Designing a minibinder against N-(5'-phosphoribosyl)anthranilate isomerase

The target, N-(5'-phosphoribosyl)anthranilate isomerase from Pseudomonadota: MSTRVKICGLTRSEDVSAAVGCGADAVGFVFFEPSPRSVTVDHAVALAREVPAFVSAVGLFVNPQPDFVNEVLNRVPLDLLQFHGDESPEFCRSFGRRWIKAVRVREEGQIEQAFSDYQGASGLLVDAWAPDKFGGTGQSFNWDLIPARRSMPLILAGGLSSANVADAVTRVKPWAVDVSGGVERSKGIKDIQKISDFIKEVHRVCKTD

The starting binder: MDDRDGALSREEIRKLMREYIKENGLDIDDEELEPMVKYLKRQGMTEEELRKRAEDLIILFIHI

Folding the sequences together gives this model.
Amino acid sequence: MSTRVKICGLTRSEDVSAAVGCGADAVGFVFFEPSPRSVTVDHAVALAREVPAFVSAVGLFVNPQPDFVNEVLNRVPLDLLQFHGDESPEFCRSFGRRWIKAVRVREEGQIEQAFSDYQGASGLLVDAWAPDKFGGTGQSFNWDLIPARRSMPLILAGGLSSANVADAVTRVKPWAVDVSGGVERSKGIKDIQKISDFIKEVHRVCKTD
Amino acid sequence: MDDRDGALSREEIRKLMREYIKENGLDIDDEELEPMVKYLKRQGMTEEELRKRAEDLIILFIHI
Repeated sequence: MSTRVKICGLTRSEDVSAAVGCGADAVGFVFFEPSPRSVTVDHAVALAREVPAFVSAVGLFVNPQPDFVNEVLNRVPLDLLQFHGDESPEFCRSFGRRWIKAVRVREEGQIEQAFSDYQGASGLLVDAWAPDKFGGTGQSFNWDLIPARRSMPLILAGGLSSANVADAVTRVKPWAVDVSGGVERSKGIKDIQKISDFIKEVHRVCKTD
Repeated sequence: MDDRDGALSREEIRKLMREYIKENGLDIDDEELEPMVKYLKRQGMTEEELRKRAEDLIILFIHI
């Protein structure tokens, strides 16, 4: 029916308020130190408290130590874990909390394999973003390579913005779309108008026949 | 942490990362680079690992 929207990489209270107020279904907090969108655990406690009922607070990790994940789970009111690295299915299952696995798509067959490998996930996030400066490795896959048969909800990510999300939703028919840089004024700082435009485009295409 | 078996120093990591950034025309300044270097040092990265995984790591650092 209606495609859900996740706004990821929130670092400021005003950006959490903007995402929620514009109609995001989920918001994401990044616990990956090298990222310009990274938040400390202390900061995330304050930000996540501002997320109201029926908006999911998602914590994003990349190859974390287990003790760190447990620290975050004990202190930050998260609803869902997102594992965006090379984490094994066994690692992802070990925390007793609902989780999604991101597949950084670089070659054919990865998505199908991930549906098989990551059983027990609440969804599979397909991420194929790369900077143009990588030459012939731009986007590493065609959206048409995303399988029609899906054993769990599919979340489409990677290079989305208000300019392409209607097309992405129409062609892929994902459970949800995820956006981070495409709604930013600068790295880690969201632009409320871009968030609004993005969510409106998703809602527009879902309402049209 | 144990960073034996050819683990790079921060300065060596920084040099290799700067070379990769320049070679690929990436817009990453020194302030953005330093958290990446700290992360890679904590992982105990060797030169072989860094060269093999540089593309993947940079994509993660920028994208995430």

All structures and outcomes here are computed predictions, not experimental measurements.

1. What does R42Y/H63N, in the binder's second and third helices, do? Predicted affinity decreases, so the starting design remains the running best. Y42 gives up the arginine's salt bridge with target E33. N63 keeps the histidine's hydrogen bond to target D127 but no longer packs against D127 or W129. Either loss could be responsible.

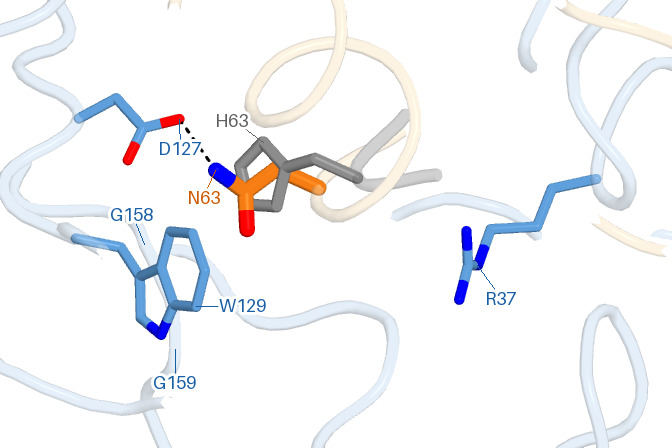
H63N near target R37, D127 and W129, with the old side chain gray, the new one orange and target residues blue. The close-ups each come from a single predicted structure, whose polar contacts are dashed; the text goes by what most predictions agree on, which may be fewer bonds.

2. How does the loop change L26A fare? Predicted affinity is about the same, and the change is not kept. The leucine rests against target F134, whereas the short alanine has no lasting contact. That hydrophobic touch seems dispensable, although shifts in other contacts may mask its loss.

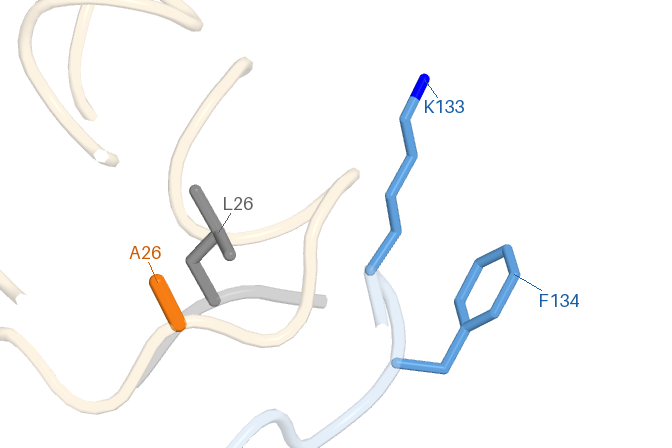
L26A with target K133 and F134.

3. What follows from P35D/H63M, in helices 2 and 3? Predicted affinity falls, and the binder shifts on the target, so the running best stands. D35 leans on target P34, which the proline only grazes. M63 packs against target D127 and G158 but loses the D127 hydrogen bond and the W129 contact. As in step 1, removing the histidine's packing on W129 may be costly, but neither step isolates it.

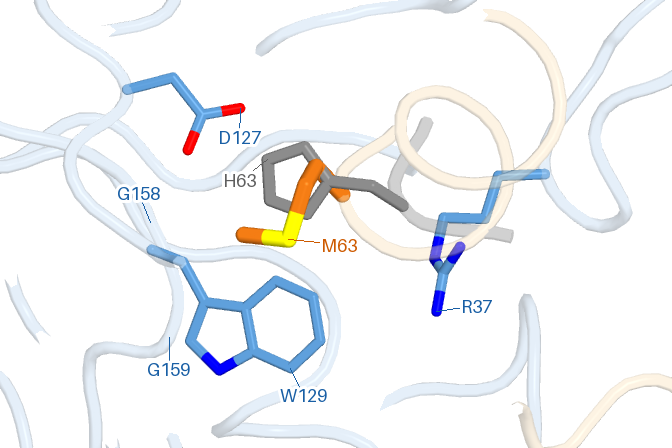
H63M with target D127, W129 and G158.

4. What about D27E/I64V, in a loop and at the binder's C-terminus? There is little change in predicted affinity, and neither is adopted. Position 27 makes no persistent contact with either acid. V64 trades packing on target F32 for target L60, while retaining H84 and the backbone hydrogen bonds to S35 and R37. Those bonds do not use the binder's side chain, which may explain the tolerance.

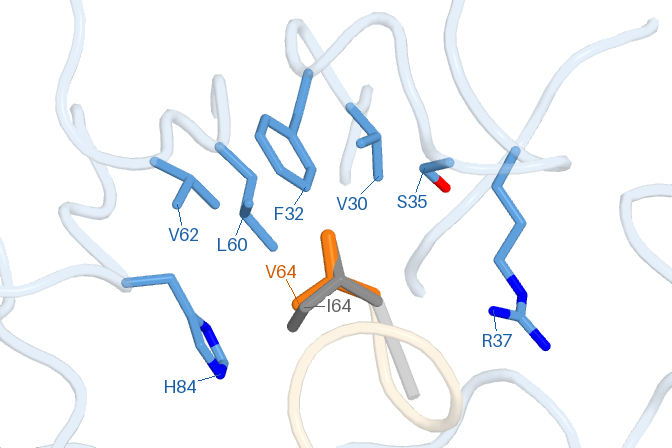
I64V among target F32, S35, R37, L60 and H84.

5. What happens with D56E in helix 3? Predicted affinity increases, and this design becomes the running best. The contacts do not explain why: the aspartate forms salt bridges with target R104 and R106, while the glutamate has no stable partner in this model. Glutamate generally suits a helix better than aspartate, so one possible reason is a steadier helix 3.

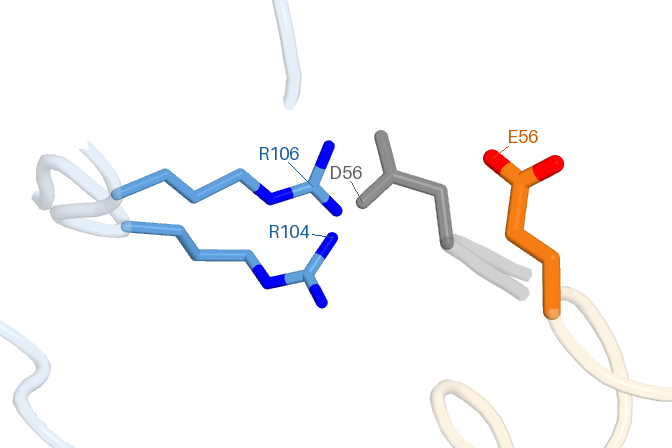
D56E with target R104 and R106.

6. How does E32W in helix 2 compare with the running best? It decreases predicted affinity and is dropped. The tryptophan lies against target P34, S35 and P36, replacing a salt bridge with target K187. Elsewhere, binder I62 loses a backbone hydrogen bond to target R37. The bulky ring may disturb the fit along this loop despite adding packing.

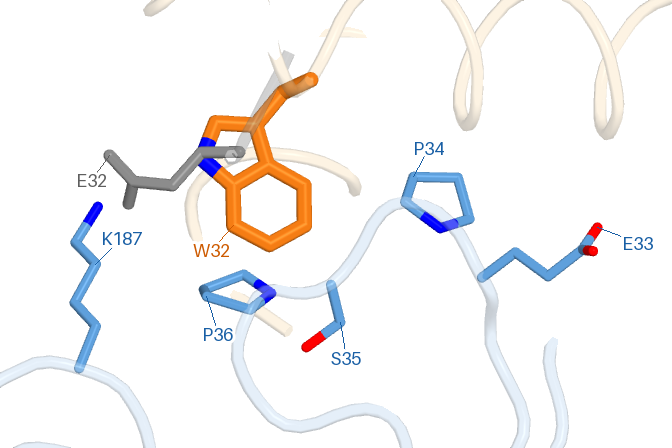
E32W with target P34, S35, P36 and K187.

7. What does E32R/E55D, in helices 2 and 3, do? Predicted affinity rises, and both changes are carried forward. R32 only brushes target P34 and P36, and D55 packs on target F134 as the glutamate does. The K187 salt bridge disappears here too, so its loss alone is unlikely to explain step 6. New links appear elsewhere: binder Y39 and Q43 hydrogen-bond to target N63, and binder R53 pairs with target D86. These may underlie the gain, which cannot be assigned to either change.

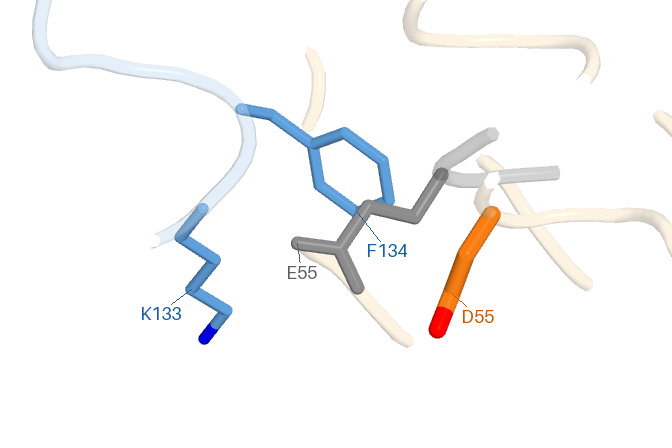
E55D with target K133 and F134.

8. What comes of E31R/Q43L, both in helix 2? Predicted affinity holds roughly level, and the running best is unchanged. Position 31 has no regular partner with either charge. Leucine cannot make the glutamine's hydrogen bond to the backbone of target N63, but binder R42 takes up such a bond as it leaves target E33, perhaps compensating.

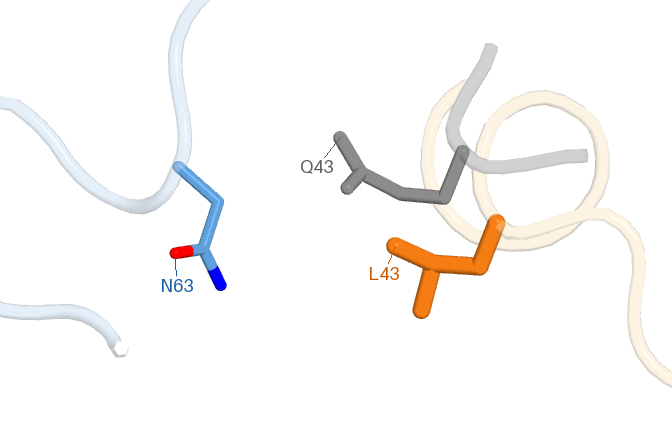
Q43L with target N63.

9. How does P35A/Q43L/I59Y/I62E, spread over helices 2 and 3, fare? Predicted affinity increases, giving a new running best with all four changes. I59 packs on target W129, P131 and F134, whereas Y59 packs on W129 and D127 and hydrogen-bonds to D127, much as binder H63 does in the starting design. E62 replaces a loosely touching isoleucine, forming a salt bridge with target K187 and a backbone hydrogen bond to R37. A35 extends its packing from target E33 to P34, while L43 merely grazes target N63. The new polar pairings are plausible sources of the gain, but no variant separates them.

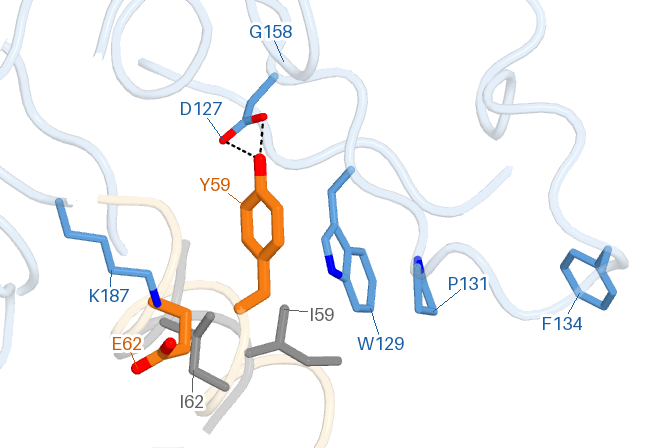
I59Y and I62E with target D127, W129, P131, F134 and K187.

10. Does N24H in helix 1 alter anything? Predicted affinity stays about where it is, and N24 is retained. Although the asparagine touches target F134 in the starting design, neither side chain now holds a contact, which probably explains the indifference.

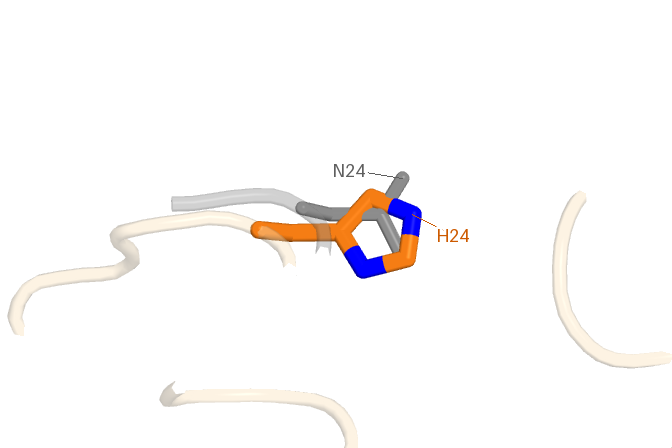
N24H, with no target residue close enough to be drawn.

11. What does I64V do on its own? It leaves predicted affinity essentially unchanged and is not kept. Both residues pack on target L60 and H84 and make backbone hydrogen bonds to S35 and R37. Isoleucine's extra carbon appears to add little.

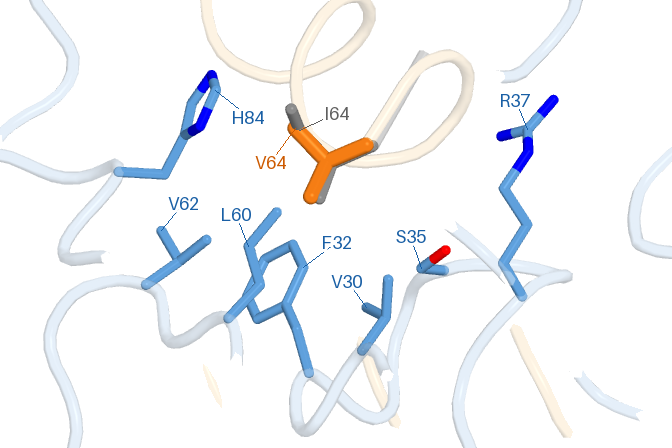
I64V with target S35, R37, L60 and H84.

12. What is the effect of Y39F/E49K, in helices 2 and 3? Predicted affinity is much the same, so the running best stays. Without the hydroxyl, F39 loses the hydrogen bond to target N63, yet it still packs on target F32, P34 and N63 and adds V62. The ring seems to matter more than the hydroxyl. Position 49 has no firm contact with either charge.

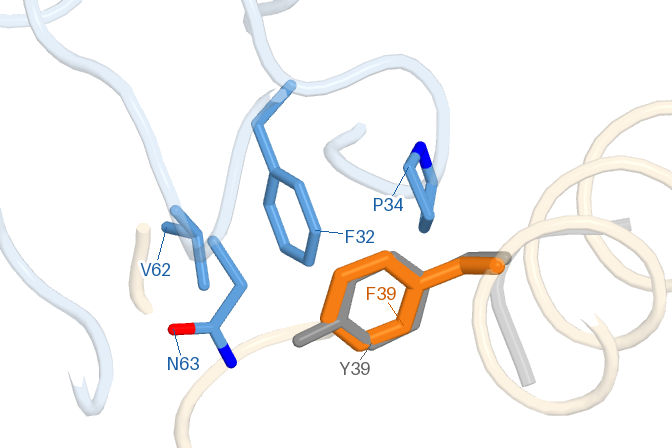
Y39F with target F32, P34, V62 and N63.

13. And E31R/Y39F, both in helix 2? No clear change in predicted affinity results, and neither is adopted. R31 only skims target E33, without forming a salt bridge. F39 packs on target F32, V62 and N63, this time missing P34. With a different accompanying change, the hydroxyl again looks optional.

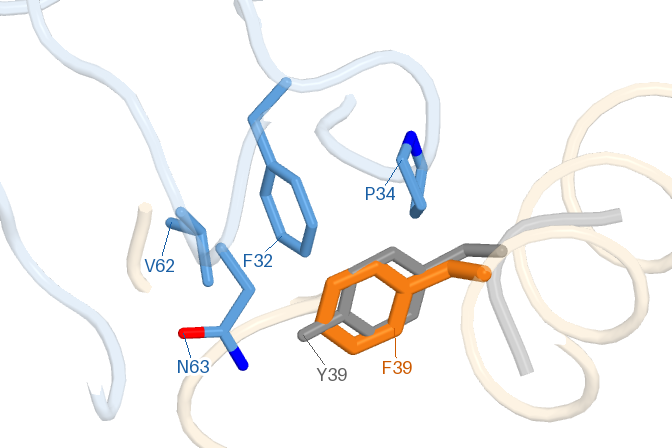
Y39F beside target F32, P34, V62 and N63.

14. What happens with H63N/I64V at the binder's C-terminal end? Predicted affinity remains similar, and the pair is set aside. V64 preserves the isoleucine's contacts, while histidine and asparagine alike only brush target R37. Step 1 also includes H63N, but there the histidine engages target D127 and W129. Binder Y59 now fills that role, which may leave position 63 freer to vary.

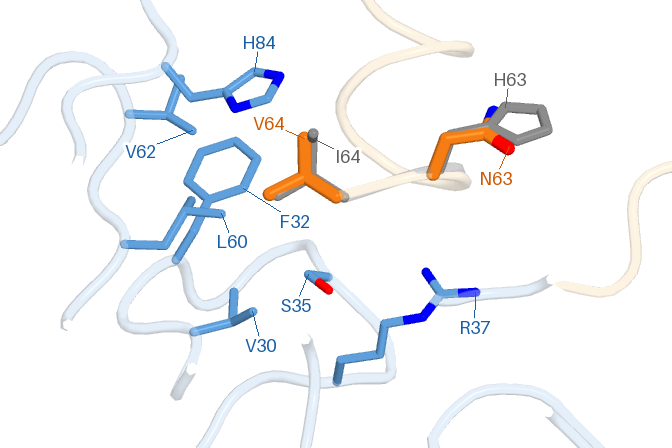
H63N and I64V with target S35, R37, L60 and H84.

15. How does K15I/E31R, in helices 1 and 2, turn out? Predicted affinity hardly moves, and the running best stands. Position 15 makes no sustained contact as lysine or isoleucine, and R31 has only glancing contact with target E33, S35 and S38. Both positions appear too peripheral to count for much.

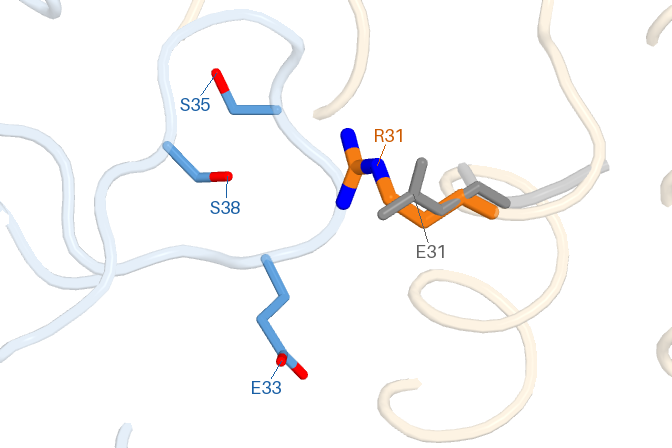
E31R with target E33, S35 and S38.

The best design overall comes from step 9 and carries E32R/P35A/Q43L/E55D/D56E/I59Y/I62E. Its predicted affinity is far higher than the starting design's, and its interface is modelled with confidence.

The final binder: MDDRDGALSREEIRKLMREYIKENGLDIDDERLEAMVKYLKRLGMTEEELRKRADELIYLFEHI

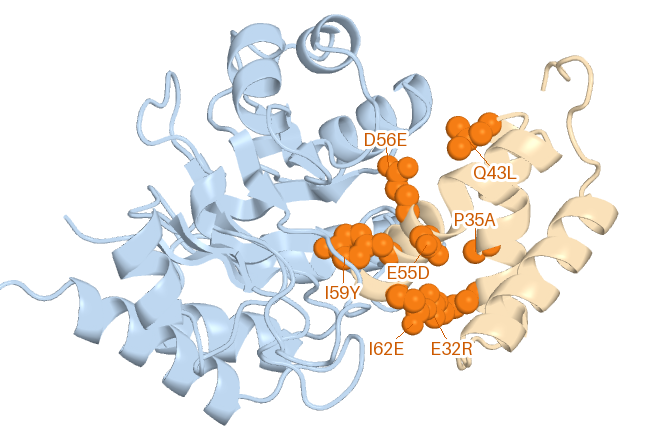
The final complex, with the target pale blue, the binder pale orange and side chains that differ from the start shown as orange spheres.

The predictions favor a binder that grips this target through helices 2 and 3 and the C-terminus. Aromatic rings at binder positions 39 and 61 cover target F32 and P34, with tyrosine or phenylalanine serving at 39. Binder L60 packs on target V62 and R104, though neither 60 nor 61 is varied. Isoleucine or valine at 64 fits against target L60 and H84 while its backbone bonds to S35 and R37. Target D127 and W129 appear to want a ring that can both pack and hydrogen-bond, supplied finally by binder Y59.

Complementary charges surround this core. Binder E56 reaches target R104 and R106 in the final model, and glutamate there is the only gain traced to a single change. Binder E62 pairs with target K187, binder D55 with target K133, binder R53 with target D86, and binder K38 with target E33. Binder R32 and R42 hydrogen-bond to the target backbone at P34 and N63, respectively.

The predictions argue against tryptophan at binder position 32, and against R42Y/H63N and P35D/H63M, both of which remove the ring at target D127 and W129 with nothing to take its place. The changes tried at binder positions 15, 24, 26, 27, 31 and 49 offer little.